# Mutating a minibinder against YoeB

A loop phenylalanine, accompanied by a tyrosine on a strand, gives this site on the putative mRNA interferase YoeB its aromatic character. Several acidic residues share the surface, and the binder facing it is a helical minibinder of 84 residues.

Target sequence: MKNRKTENKQQARAAVLAWTDHAWEDYLFWQENDLKILQKINDLLDACLADPFKGTGKPEPLKGDLTGFWSRRIDRQHRLVYLPDAGCIYVAACRYHYDDK

Starting binder: MRREERKELKRRFFEALERDPDALRRVVEEARDDFDEELWESLRRELEDVLDAIDTLDVSRPEDRDEIRAAGNRFWIKLEFPLQ

Backbone model:
Amino acid sequence: MKNRKTENKQQARAAVLAWTDHAWEDYLFWQENDLKILQKINDLLDACLADPFKGTGKPEPLKGDLTGFWSRRIDRQHRLVYLPDAGCIYVAACRYHYDDK
Amino acid sequence: MRREERKELKRRFFEALERDPDALRRVVEEARDDFDEELWESLRRELEDVLDAIDTLDVSRPEDRDEIRAAGNRFWIKLEFPLQ
Repeated sequence: MKNRKTENKQQARAAVLAWTDHAWEDYLFWQENDLKILQKINDLLDACLADPFKGTGKPEPLKGDLTGFWSRRIDRQHRLVYLPDAGCIYVAACRYHYDDK
Repeated sequence: MRREERKELKRRFFEALERDPDALRRVVEEARDDFDEELWESLRRELEDVLDAIDTLDVSRPEDRDEIRAAGNRFWIKLEFPLQ
């Protein structure tokens, strides 16, 4: 299945979804280790693309040195951390709790 | 390529915002001097946004400090893309 790659390629031309190296490593970890969590992350990314500030996963703005970033809940241990800017979602992490990383 | 220098400049930015706002512009301009021309062409608008926020916002106001932090993070997150 290449829906995410295809969307990312299309969005790269429109600049809507980008991954830091760290975030991509997290994503590949889930692809290799837990496809249920991977599916949850994909659902959260879809929600971010629809509206960066509302929707599933209890989106919350982060504070302090992470001001500008947002967090959505993947599960008890893991968060999707991203920065919305100019129609793009810059994904910073999708493994572990905010305070652990 | 110079990850440790990027982390140090980011740390200095947030430290200056808390303790020495007059140094904020210098921290950002030092980041420009430390990275190659091609990187800075791709980040020119982000750099200009940070400098404009520093120049136009009142650092004594919490909301304005947050805007400066957000502008900074738009700049710092894009430095995480080493293959521009």

Every structure and outcome here is computed, and none has been confirmed by experiment.

The starting binder meets YoeB mainly through helix 4, which runs from the target's G64 to F69 loop across to its strand residues A18, W19, D85 and Y90. Mutations always refer to the binder. Each variant is made from, and compared with, the incumbent, meaning the best design so far.

## 1. F14M+E80K

In predicted binding, is F14M+E80K an improvement or a regression over the incumbent?

Prediction: A large regression. In the starting binder, F14 on helix 1 rests against target D65, and E80 on helix 4 against target T20. The variant gives up an aromatic ring and reverses a charge. It cannot be placed reliably on YoeB, so its contacts cannot show which change matters.

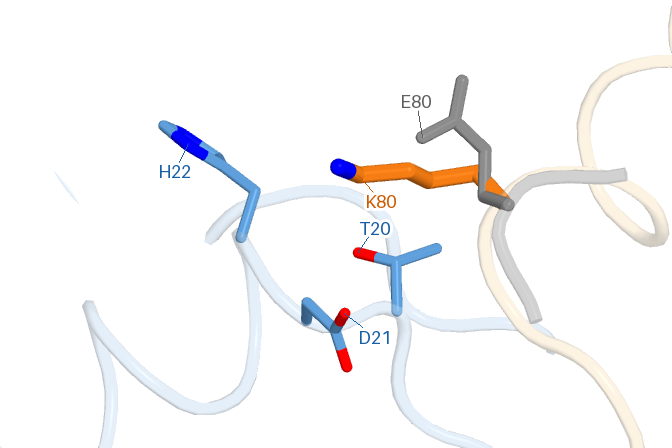
E80K is shown with the old side chain in gray, the new one in orange and target T20, D21 and H22 in blue. Each close-up shows one of several predicted models, with close polar atoms joined by dashes; the description keeps to bonds found in a majority of the models.

## 2. D66F+I77M

Is D66F+I77M expected to be a poorer binder than the incumbent?

Prediction: Yes, a far poorer one. Both positions lie on helix 4, where D66 meets target T67 and I77 nestles among target T20, F69 and Y90. No dependable binding mode emerges after the mutations. Flexible methionine may fill that aromatic patch less well than branched isoleucine, though the bulky new F66 could also be responsible.

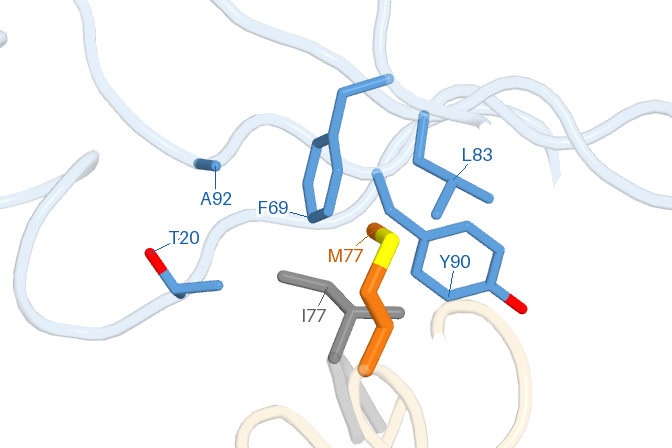
I77M is shown with target T20, F69, L83, Y90 and A92.

## 3. L9F+F14Y

Does L9F+F14Y make this a better binder in the model?

Prediction: No, a much worse one. On helix 1, L9 has no lasting contact with YoeB, while F14 leans on target D65. Both side chains grow, and the binder's placement becomes uncertain. Crowding between the binder's own helices is one possible cause.

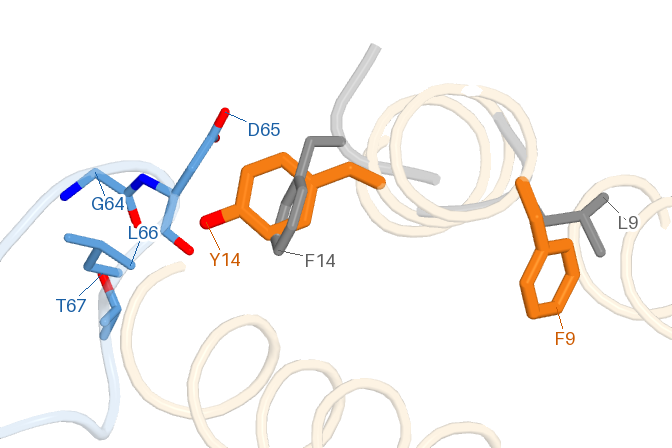
L9F and F14Y appear with target G64, D65, L66 and T67.

## 4. D49E+A70L

True or false: D49E+A70L is predicted to outperform the incumbent in binding YoeB.

Prediction: True, and it becomes the incumbent. Position 49, on helix 3, makes no steady target contact as either acid. On helix 4, A70 sits against target T67, whereas the larger L70 only grazes T67 and G68. Binder R69 gains a salt bridge with target D65, and binder D66 leaves target T67. The new charge pair may explain the gain, but neither mutation can take the credit alone.

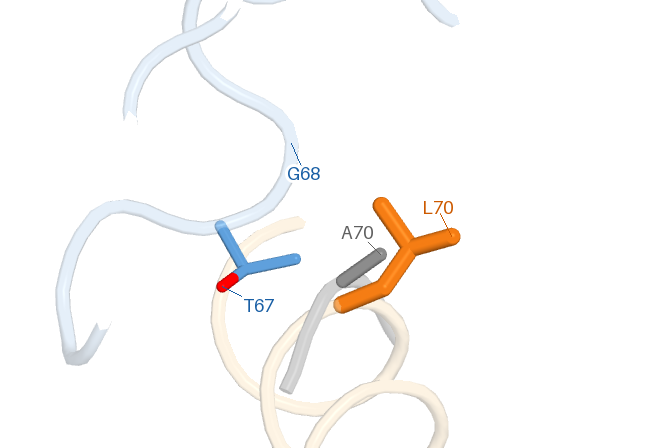
A70L is shown with target T67 and G68.

## 5. R26D+L70G

Is R26D+L70G an improvement or a regression in modelled binding?

Prediction: A regression. Position 26, on helix 2, has no stable target contact before or after. G70 keeps only a faint touch on target T67, and the binder shifts: F14 leaves target D65, R69 leaves target G64, and R74 loses its salt bridge to target D85. Glycine favors flexible backbones and may loosen helix 4.

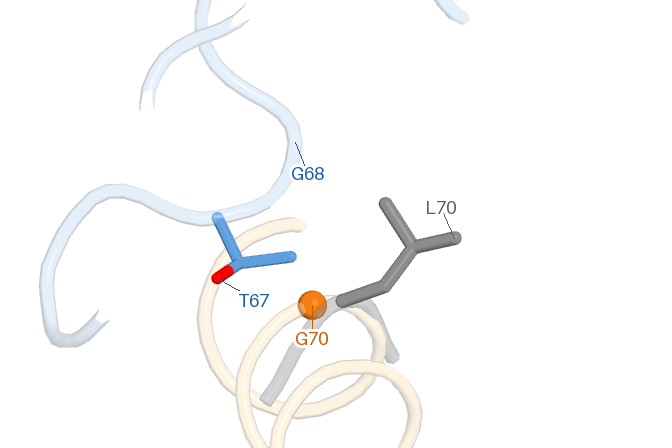
L70G is shown with target T67 and G68.

## 6. D36E+N73K

Is D36E+N73K computed to bind more poorly than the incumbent?

Prediction: Yes, far more poorly. D36 lies in a binder loop with no regular partner on YoeB. N73, on helix 4, hydrogen bonds to the backbone of target D65 and T67 and lies against target F69. The variant finds no convincing position. Lysine is longer and lacks asparagine's amide, so it probably cannot reproduce that close fit.

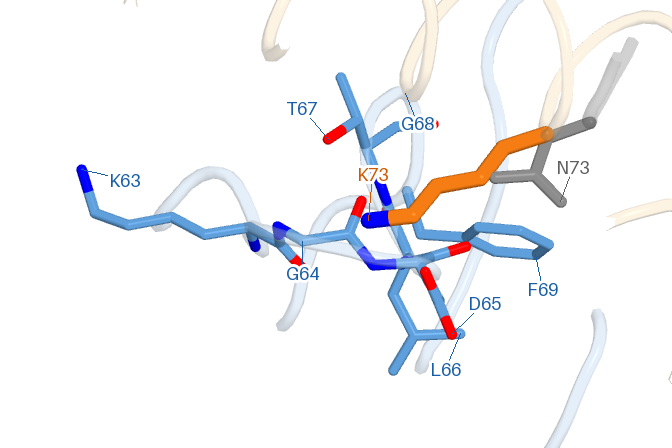
N73K appears with target K63, G64, D65, L66, T67, G68 and F69.

## 7. R19G+L70G

Does R19G+L70G improve predicted binding?

Prediction: No, it worsens it. Binder loop position 19 holds no steady target contact either way. The binder moves, leaving G70 skimming target G64 and D65. Binder K7 gains a salt bridge to target D21, R69 settles against target D65, and R74 bonds to the backbone of target T67. These gains apparently fail to offset the losses: F14 from target D65, R69 from target G64, and N73's hydrogen bond to target T67.

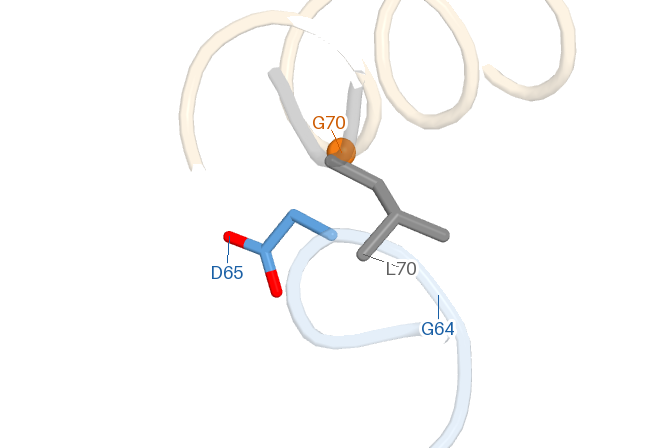
L70G is shown with target G64 and D65.

## 8. L70H+I77S

True or false: L70H+I77S is expected to bind better than the incumbent.

Prediction: False, it underperforms by a wide margin. L70 only brushes target T67 and G68, but I77 covers target T20, F69 and Y90. With both replaced, no trustworthy complex forms in the model. Small, polar serine would leave those rings poorly covered, making it the likelier cause, although histidine may contribute.

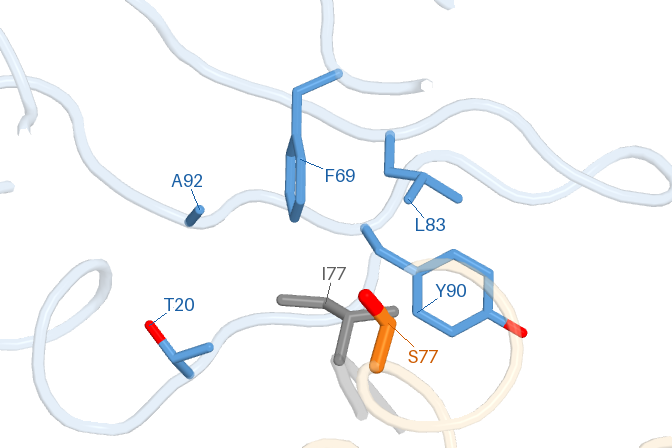
I77S is shown with target T20, F69, L83, Y90 and A92.

## 9. N73K

In predicted binding, is N73K alone an improvement or a regression?

Prediction: A large regression. Replacing the amide that bonds to the backbone of target D65 and T67, beside target F69, again leaves the binder without a settled position. D36E is therefore not needed to explain variant 6. Even near an acidic residue, hydrogen bond geometry seems to matter more here than positive charge.

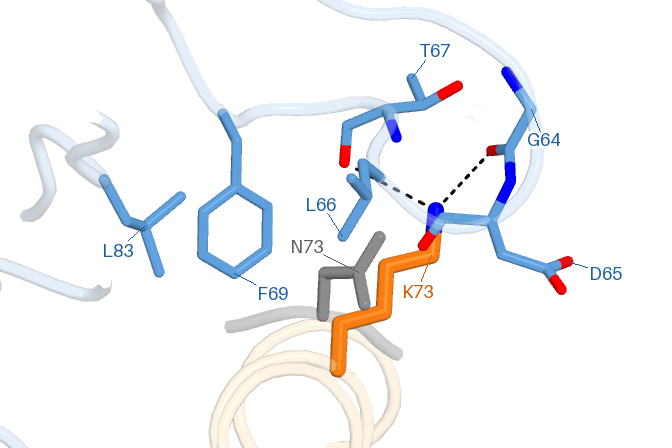
N73K appears with target G64, D65, L66, T67, F69 and L83.

## 10. L70G

Is L70G alone modelled as a poorer binder than the incumbent?

Prediction: Yes, a poorer binder. G70 hardly reaches target T67, and the binder shifts with the same losses as in variant 5, including the salt bridge from R74 to target D85. Glycine is thus enough to cause the decline. Since leucine itself makes little contact, its advantage plausibly lies in keeping helix 4 firm.

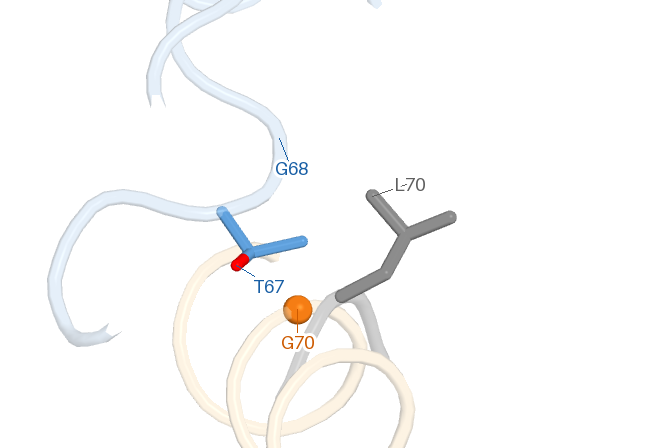
L70G is shown with target T67 and G68.

## 11. P82L

Does P82L make this a better binder in the model?

Prediction: Yes, it does, and it is carried forward. P82, at the end of helix 4, lightly touches target D21, while L82 has no persistent target contact. The gains lie elsewhere: binder R6 forms a salt bridge with target D21, R69 rests on target D65, and Q84 hydrogen bonds to the backbone of target W19. Binder E46 also escapes the like charge of target D85, although F14 parts from target D65 and R69 from target G64. Proline lacks the backbone NH that helices use, so leucine may let the binder's tail arrange itself more favorably.

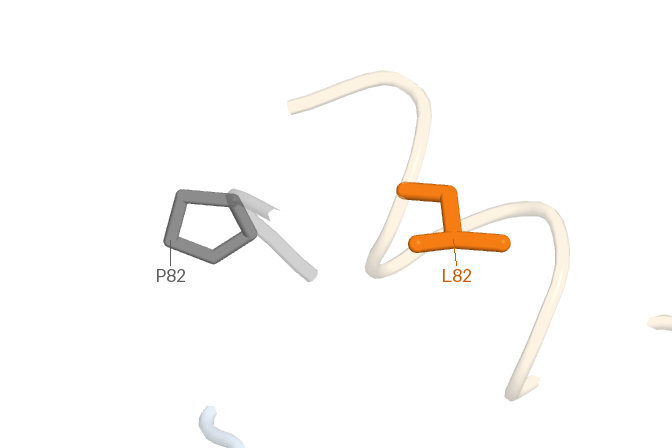
P82L is shown with no target residue near enough to draw.

## 12. V50L+L70A

True or false: V50L+L70A is predicted to outperform the incumbent in binding YoeB.

Prediction: True, by a wide margin, and it becomes the incumbent. Position 50, on helix 3, has no steady target contact as either residue. L70 by now rests on target T67, and the restored alanine meets both D65 and T67 as the binder shifts. Binder D66 reaches target G64, I77 adds target A92, and R74 bonds to the backbone of target T67. In exchange, N73 loses its bond to that backbone, R69 its salt bridge to target D65, and R74 its packing against target D85.

Alanine is small yet favors helices, so it may allow a closer approach, while L50 may adjust the binder's core. Their contributions cannot be separated.

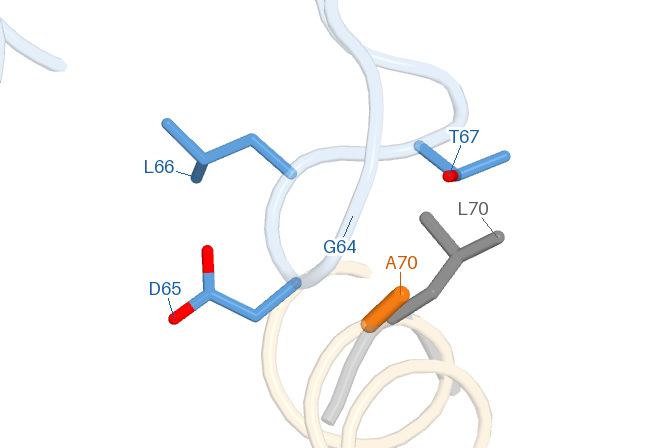
L70A appears with target G64, D65, L66 and T67.

## 13. F14L+L51E

Is F14L+L51E an improvement or a regression in computed binding?

Prediction: A regression. Neither position 14 on helix 1 nor position 51 on helix 3 engages YoeB steadily in either design, so the contacts do not explain this. A smaller hydrophobe, or a charge in place of leucine, might disturb the binder's own fold.

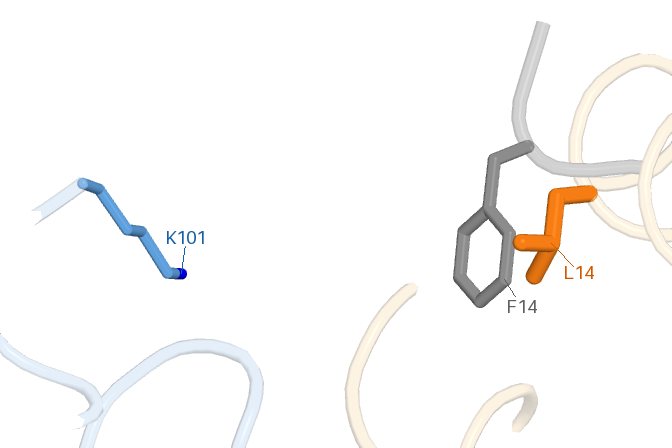
F14L is shown with target K101.

## 14. E80R+F81N

Is E80R+F81N expected to be a poorer binder than the incumbent?

Prediction: Yes, a far poorer one. On helix 4, E80 lies against target T20 and hydrogen bonds to the backbone of target D21, despite their like charges. F81 covers target A18 and Y90. Arginine could relieve the repulsion, yet the variant has no reliable docking position. Losing the aromatic ring may be costly, as may losing the glutamate, which variant 1 also replaces. Neither is tested alone.

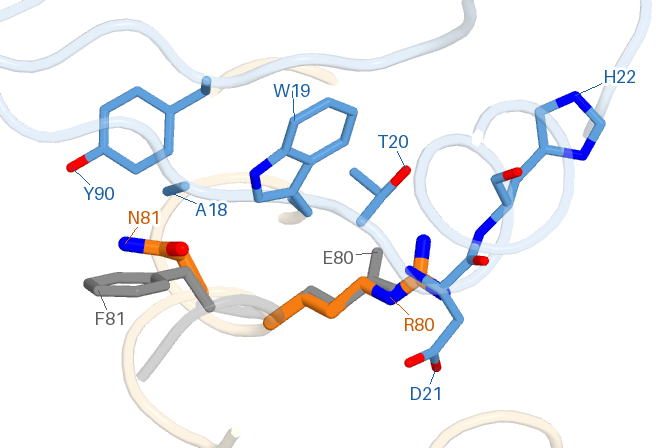
E80R and F81N appear with target A18, W19, T20, D21, H22 and Y90.

## 15. R6A+N73Y

Does R6A+N73Y improve predicted binding?

Prediction: No, it makes it much worse. Alanine cannot keep the salt bridge from R6, on helix 1, to target D21. Tyrosine puts a large ring where N73 bonds to the backbone of target D65 and touches target F69. The binder's position becomes unclear. As with N73K, a larger side chain may not fit, though the lost charge pair could share the blame.

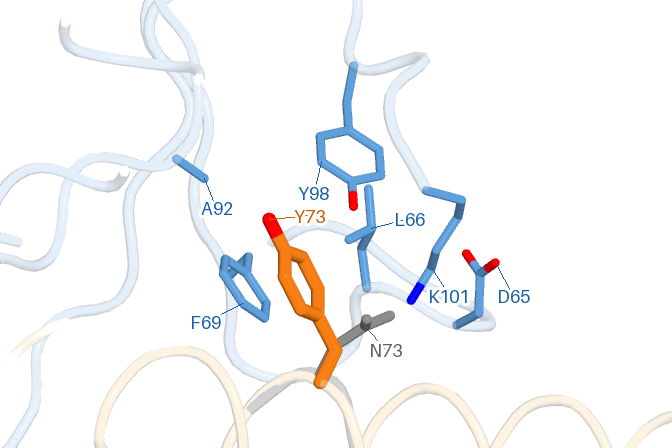
N73Y is shown with target D65, L66, F69, A92, Y98 and K101.

## 16. I77F+K78R

True or false: I77F+K78R is computed to bind better than the incumbent.

Prediction: False, it falls far short. On helix 4, F77 keeps isoleucine's partners and adds target L83, but R78 loses lysine's salt bridge to target D85 and only skims target Y90. The binder shifts, taking D66 off target G64 and A70 off target D65. The hydrogen bond to target T67 passes from R74 back to N73, and R74 again rests on target D85. The ring may wedge the helix out of place, or the lost salt bridge may dominate.

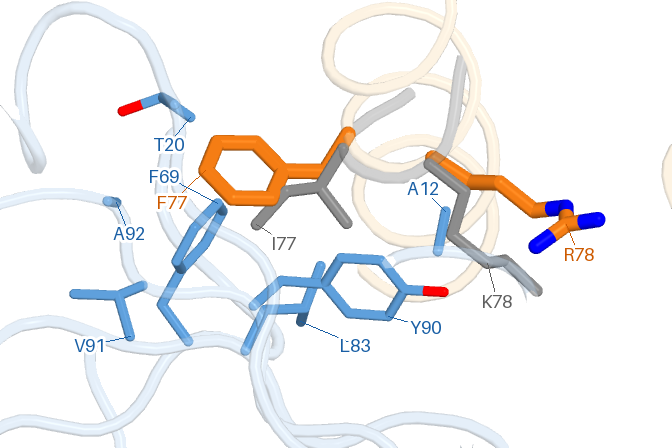
I77F and K78R appear with target A12, T20, F69, L83, Y90, V91 and A92.

## What YoeB wants from a binder

The best design is variant 12, predicted to bind far better than the start. It carries D49E+V50L+P82L, with position 70 back at alanine.

Final binder: MRREERKELKRRFFEALERDPDALRRVVEEARDDFDEELWESLRRELEELLDAIDTLDVSRPEDRDEIRAAGNRFWIKLEFLLQ

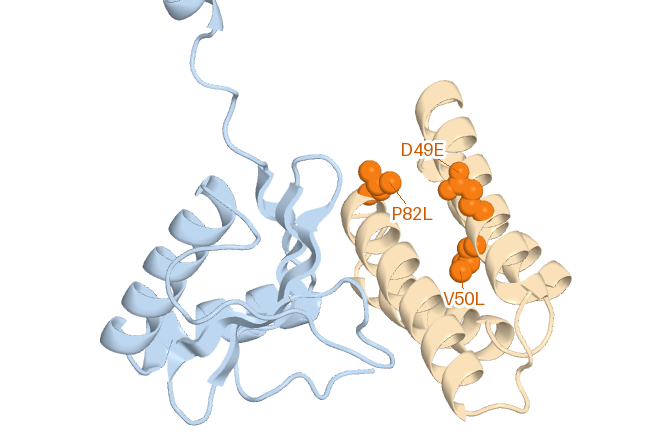
The final complex shows the target in pale blue, the binder in pale orange and the side chains that differ from the start as orange spheres.

The predictions favor an interface carried by binder helix 4. Against the target loop, they favor a small, helix-forming A70 and a compact amide at N73 that bonds to the backbone of target D65, with R74 bonding to that of target T67. Further along, they favor branched, hydrophobic I77 against target F69 and Y90, and aromatic F81 over target A18 and Y90. Polar contacts frame this patch: binder K78, R6 and R3 pair with target D85, D21 and E25 respectively, while binder E80 and Q84 bond to the target backbone.

The predictions disfavor glycine at binder position 70, lysine at 73 and proline at 82, each compared in isolation. Replacements at 77, 78, 80 and 81 also fare badly, though only paired mutations test them. None of the retained mutations contacts YoeB steadily, which suggests that the predicted gains come from how the binder presents the side chains it already has.